# Side-chain replacements in a minibinder against RNA pyrophosphohydrolase

The target is a bacterial RNA pyrophosphohydrolase, an enzyme that removes phosphates from the 5′ end of RNA.

Target sequence: MTEFSDLPYRPCVGIVLTDGEGRIFVGERIDTPGAWQMPQGGIDAGEEPQEAALRELGEEIGLGSEQVEVLARTADWLTYDLPDHLLGKVWNGKYKGQRQLWFLLRLTGPEEAIDIATDHPEFSRWKWTDRAGLLSDIVPFKRDIYEEIVREFSASLA

The starting design is a helical minibinder of 87 residues: SDEEKAKEIIKLLEKFIKKLEEELKKLEVGSDDWLMVLLAAELLKEVLELFRSGSGRAYDWHLKKLKSWEGMTAKEISDDFLSYYFR

Backbone model:
Amino acid sequence: MTEFSDLPYRPCVGIVLTDGEGRIFVGERIDTPGAWQMPQGGIDAGEEPQEAALRELGEEIGLGSEQVEVLARTADWLTYDLPDHLLGKVWNGKYKGQRQLWFLLRLTGPEEAIDIATDHPEFSRWKWTDRAGLLSDIVPFKRDIYEEIVREFSASLA
Amino acid sequence: SDEEKAKEIIKLLEKFIKKLEEELKKLEVGSDDWLMVLLAAELLKEVLELFRSGSGRAYDWHLKKLKSWEGMTAKEISDDFLSYYFR
């Protein structure tokens, strides 16, 4: 028996950015050409989840809070686990996975304000996609959590 | 040029994949370390094929990452790559 099951989840936020017409922002992972995902990042100490989501919006895709409307948040934390054989190895052995709150944001400003060429880029390029493209293009280990996100926001993304 | 960068990326990927494959021969099959290094090698082979086919992107990011692996063991490379991949 290992004590890795006692490791915490890393608290994180994610962003479902919609154009209001059923399209969803995705960026191509800089480390994995061909894989596309929605913006996400860790919650800093003392930071409220919505604060973190708006900070990540700026850090990853260059938008300010005045350029979006916050429509919704997922009801509870969603989790994904590291594969068992990576516990105690990756992430300095600190975490067993991530727990995430996701925010549905609508772009209210011009899409030309989107700027992924940030100081520490997470994406090599970006596009609008739909629910099917989102689920087909995500790396496999995030597919289950992405299906839950899409399900929870389905009325707003239809 | 992007063509010169792509060639260098391919060469470095081939080198590090070979290093990971050599480590797999030393590790106990099915161990956690074996599974970690195997997964890293498999994912890096996918990246290699994207660059070979002309579908690679973010050349400077990849060169910086790959050069940072010089002098690392196969396990250290696997840890670094997978830590970022699972972020």

One side of the target's site is a loop carrying Ile30, Asp31 and Pro33, with Arg29 and Glu122 nearby. Another presents His85, Leu86, Lys89 and Trp91, while Leu82, Pro83, Val139 and Phe141 add hydrophobic surface. The binder meets this site with its second, third and fourth helices and its terminal Arg87.

All structures and effects described here are model predictions, and none has been tested in an experiment.

## Candidate 1: Y84M

Replacing Tyr84 in the binder's fourth helix with methionine is predicted to be neutral. The ring's contacts with target Ile30 and Asp31 give way to a backbone hydrogen bond with Arg29. Nearby, binder Tyr85 gains target Thr32, and binder Phe86 loses target Trp91. Gains and losses may cancel, and the starting design remains the running best.

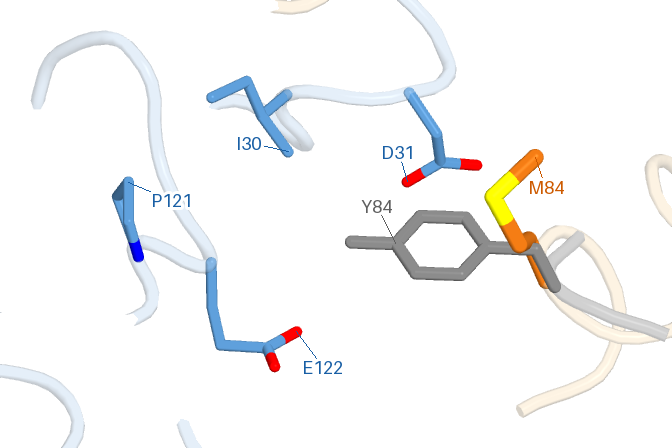
Y84M, with the old side chain in gray, the new one in orange, and target Ile30, Asp31, Pro121 and Glu122 in blue. Dashes in these pictures mark polar contacts in a single prediction; the description keeps to bonds found in a majority of the models.

## Candidate 2: D33E

D33E, in the second helix, leaves predicted affinity about the same and is not kept. Binder Asp33 forms a salt bridge with target Lys89, whereas the longer glutamate only grazes it. That bridge seems to contribute little, as is common for ion pairs exposed to water.

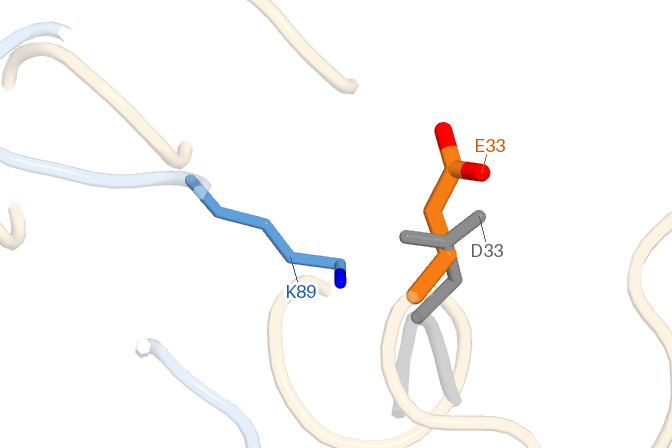
D33E beside target Lys89.

## Candidate 3: M36V/L82Y/R87A

M36V/L82Y/R87A gives a far poorer predicted binder and is set aside. Binder Ala87 keeps a backbone hydrogen bond to target Lys142, but loses the one to Tyr80 and arginine's salt bridges with Asp31 and Glu122. Binder Val36 trades target Leu86 for His85, while binder Tyr82 adds target Val90. Removing a positive charge from an acidic patch is a plausible cost, though the replacements cannot be judged separately.

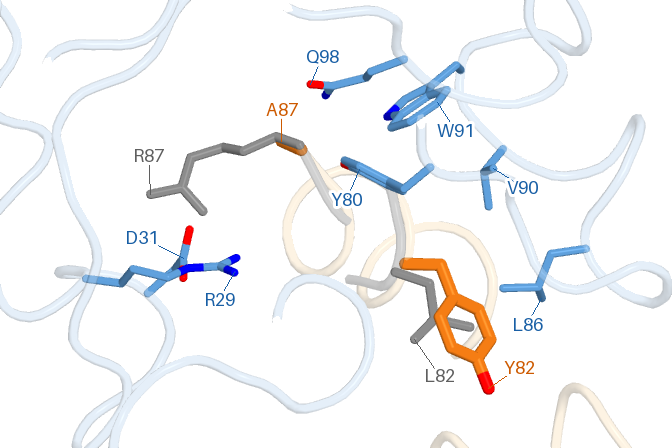
R87A and L82Y among target residues including Arg29, Asp31, Tyr80, Leu86 and Val90.

## Candidate 4: S83W

In the fourth helix, S83W is predicted to be strongly deleterious and is dropped. The hydroxyl of binder Ser83 forms a hydrogen bond with the backbone of target Trp91. Tryptophan rests against Trp91 and keeps the bond made by its own backbone, but loses the side-chain bond. The position appears to suit a small polar residue, and added bulk is no substitute.

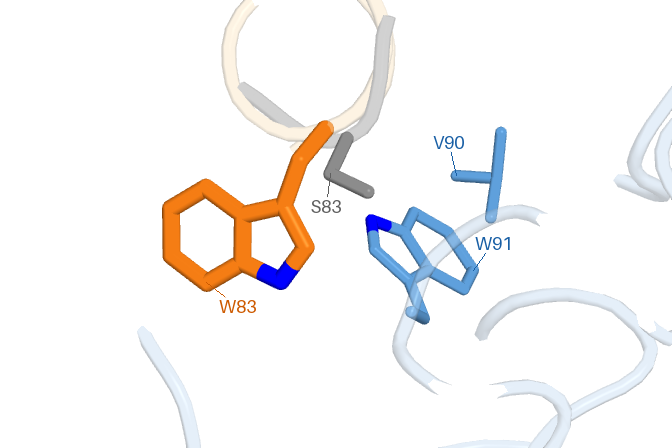
S83W next to target Val90 and Trp91.

## Candidate 5: L35N

No real change in affinity is expected from L35N, in the second helix, so leucine stays. Both side chains lie against target His85, suggesting that this contact need not be hydrophobic. Elsewhere, binder Tyr84 gains a hydrogen bond to target Glu122, and binder Phe86 loses touch with target Trp91.

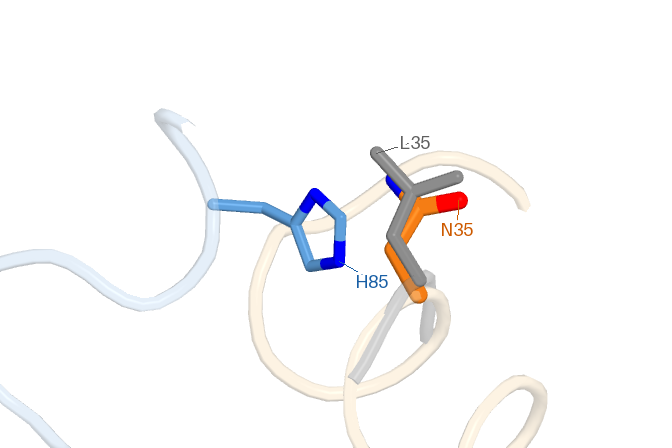
L35N beside target His85.

## Candidate 6: D79I

D79I, in the fourth helix, is expected to enhance affinity and becomes the running best. Binder Asp79 only skims target Lys89, Val90 and Trp91, whereas isoleucine settles against Lys89. Lysine has a hydrocarbon stem as well as a charged tip. Covering that stem may be worth more than placing an acid nearby that forms no salt bridge.

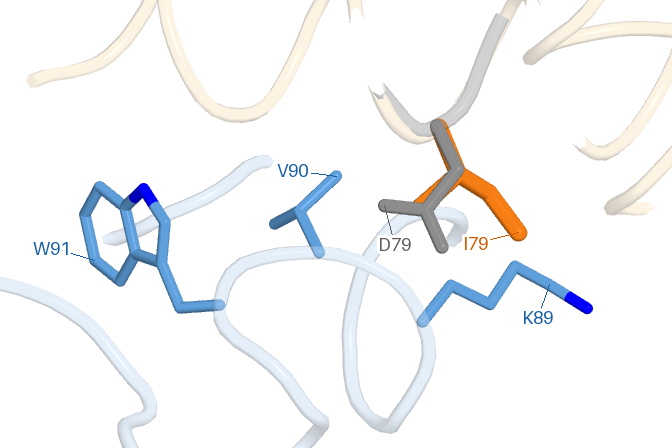
D79I with target Lys89, Val90 and Trp91.

## Candidate 7: L50A

Adding L50A, in the second helix, yields a better predicted binder, and it is carried forward with D79I. Alanine still touches target Pro33, as leucine does, while binder His62 loses its contact with that proline. A smaller side chain may ease crowding against the loop, but the contacts alone do not explain the gain.

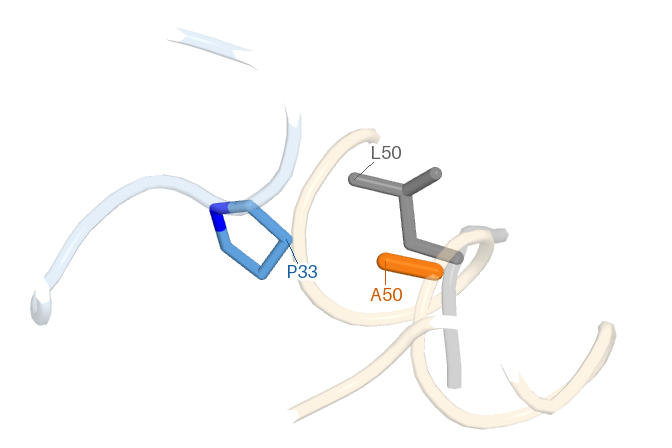
L50A facing target Pro33.

## Candidate 8: F86Y

F86Y, at the end of the fourth helix, is predicted to be neutral, leaving the running best unchanged. Either ring nestles among target Leu82, Pro83, Leu86 and Phe141, and the backbone hydrogen bond to target Tyr80 persists. This hydrophobic patch seems to accept the extra hydroxyl without offering it a partner.

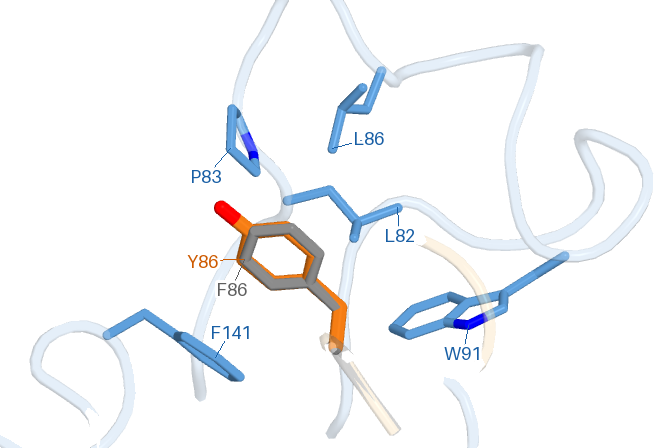
F86Y among target Leu82, Pro83, Leu86, Trp91 and Phe141.

## Candidate 9: L82F/Y84M/Y85V

Together, the fourth-helix replacements L82F/Y84M/Y85V are expected to reduce affinity sharply, and they are discarded. Binder Val85 retains target Phe141 but no longer reaches Val139. Binder Met84 gains a backbone bond to target Arg29, but loses Ile30 and the hydrogen bond that tyrosine makes to Glu122 in the running best. Binder Phe82, like leucine, touches target Leu86.

New contacts from binder Phe86 and Arg87 do not compensate. Since Y84M alone is neutral in the starting design, the cost may come from the other replacements or from losing both neighboring rings at once.

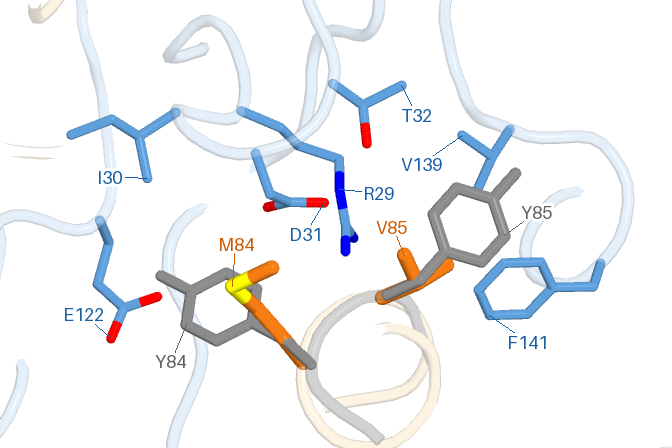
Y85V and Y84M with target residues including Arg29, Ile30, Glu122, Val139 and Phe141.

## Candidate 10: L39E/V47I/F86Y

The combination L39E/V47I/F86Y is predicted to be beneficial, and all three replacements enter the running best. In the binder's second helix, Leu39 hardly reaches target His85, whereas Glu39 forms a hydrogen bond with it. Binder Ile47 has looser contact with target Pro33 than valine does, and binder Tyr86 preserves the contacts of phenylalanine.

A carboxylate is a good partner for histidine, and F86Y alone is neutral, so the new bond is a reasonable explanation. However, no candidate separates L39E from V47I.

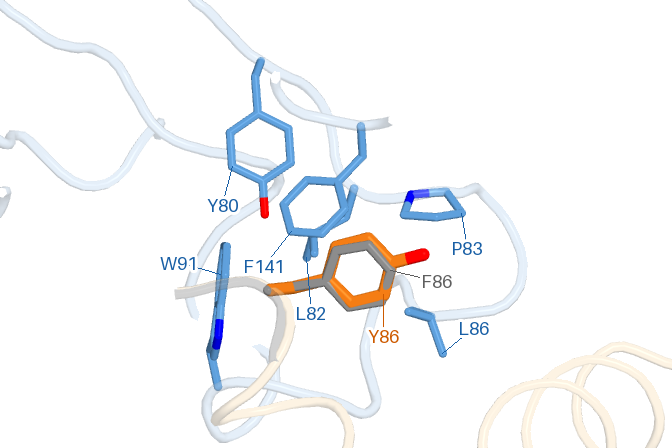
F86Y with target Tyr80, Leu82, Pro83, Leu86, Trp91 and Phe141.

## Candidate 11: W61F/I79W/Y84D

W61F/I79W/Y84D makes a poorer predicted binder and is not adopted. In the binder's third helix, Phe61 keeps tryptophan's contacts with target Ile30 and Asp31, and binder Trp79 stays against target Lys89. Binder Asp84 gains a backbone bond to target Arg29, but gives up tyrosine's packing and its bond to Glu122. It also puts a negative charge near target Asp31. Repulsion may contribute, though this candidate cannot apportion the loss.

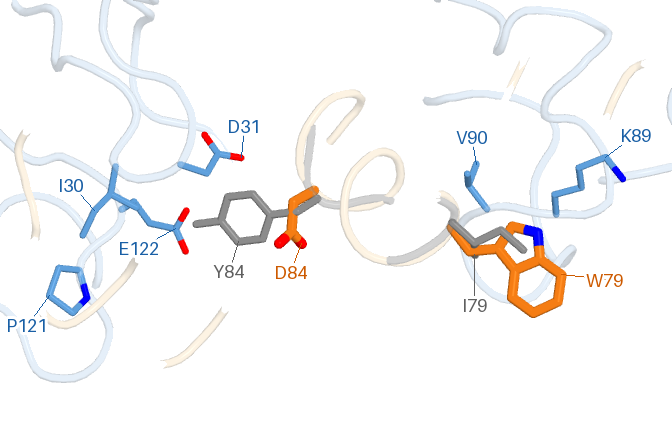
Y84D and I79W with target residues including Ile30, Asp31, Lys89 and Glu122.

## Candidate 12: Y85I

Predicted affinity holds steady with Y85I, and the running best keeps its tyrosine. Binder Ile85 preserves the backbone bond to target Arg29 and the contact with Phe141, while exchanging Val139 for Asp31. Binder His62 and Arg87 gain polar contacts with target Asp31, although Arg87 also nears the like charge of target Arg29. A ring is apparently dispensable at binder position 85, at least with Tyr84 next door.

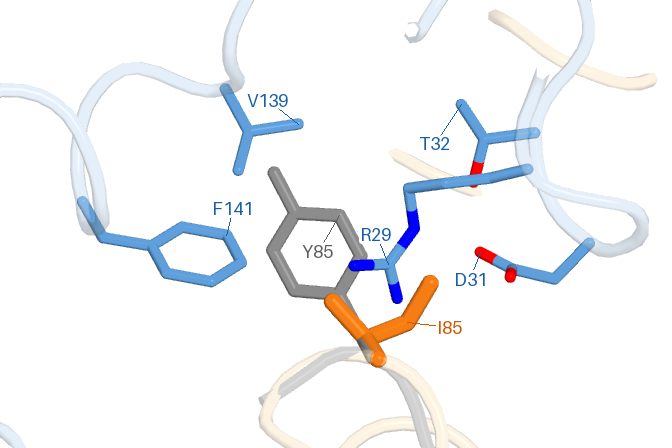
Y85I among target Arg29, Asp31, Thr32, Val139 and Phe141.

## Candidate 13: I47K/G56S/Y84F

I47K/G56S/Y84F is predicted to be neutral and is not carried forward. Binder Lys47 forms a hydrogen bond to the backbone of target Asp31, and Ser56, in a binder loop, meets target Pro33. Both positions have only glancing contact in the running best. Binder Phe84 loses target Ile30 and, lacking a hydroxyl, the bond to Glu122, but gains a backbone bond to Arg29. These changes may offset one another, or each may matter little.

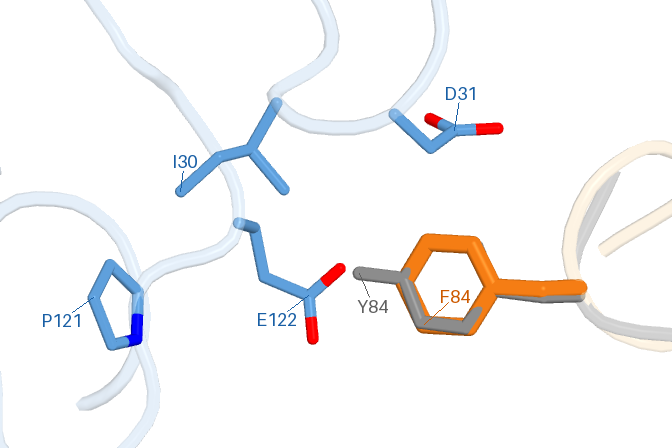
Y84F beside target Ile30, Asp31, Pro121 and Glu122.

## Candidate 14: D32S

With D32S, in the second helix, affinity is expected to stay about level, so aspartate remains. Both residues sit against target His85, which suggests that this contact does not depend on a negative charge.

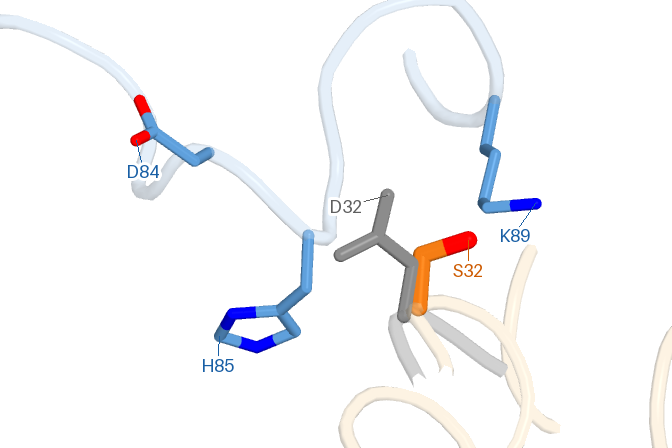
D32S near target Asp84, His85 and Lys89.

## Candidate 15: I79W

On its own, I79W is predicted to be deleterious, and the running best stands. Tryptophan contacts target Lys89 just as isoleucine does, so the local contacts do not explain the loss. The large ring may fit less well, and binder Arg87 also comes close to the like charge of target Arg29. This replacement could account for some or all of the decline in candidate 11, which therefore cannot be pinned on Y84D.

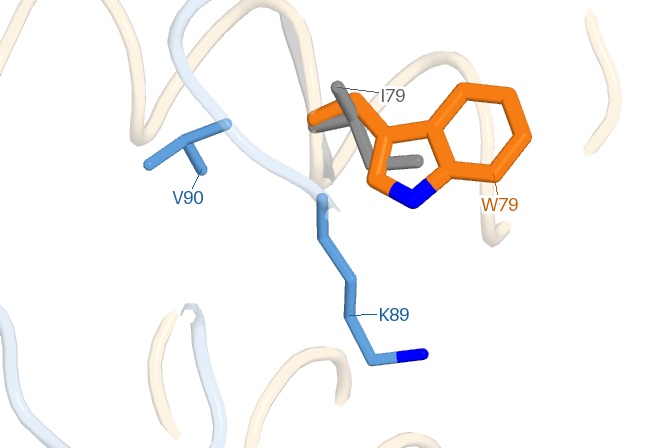
I79W beside target Lys89 and Val90.

## The overall best: L39E/V47I/L50A/D79I/F86Y

Candidate 10 ranks highest in the series. It is a far better predicted binder than the starting design, and its interface is modelled with confidence.

Final sequence: SDEEKAKEIIKLLEKFIKKLEEELKKLEVGSDDWLMVLEAAELLKEILEAFRSGSGRAYDWHLKKLKSWEGMTAKEISIDFLSYYYR

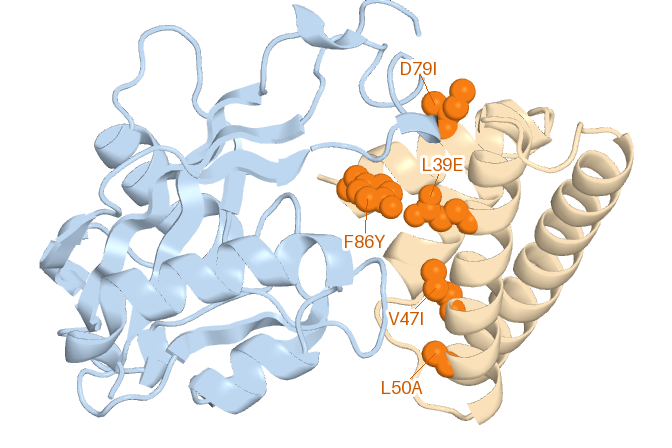
The whole final complex, with the target in pale blue, the binder in pale orange, and side chains that differ from the start as orange spheres.

## What this target wants from a binder

The predictions favor an interface anchored by binder positions 83 to 87. They favor a small hydrogen-bonding serine at 83, facing target Trp91, and either phenylalanine or tyrosine at 86, on the patch around target Leu82 and Phe141. Binder position 84 tolerates methionine and 85 tolerates isoleucine, each tested with the other tyrosine in place. Arginine at 87 complements target Glu122, though the evidence for it comes from a combined replacement.

Around this anchor, the models prefer isoleucine to aspartate or tryptophan at binder position 79, against target Lys89, and alanine to leucine at 50, against target Pro33. A glutamate at binder position 39 that bonds to target His85 may also help. Binder positions 32, 33 and 35 are indifferent to the polar replacements tried.

The predictions argue against tryptophan at binder position 79 or 83. With less certainty about the cause, they also disfavor combinations that remove the binder's terminal arginine, strip the rings from both 84 and 85, or place an acid beside target Asp31.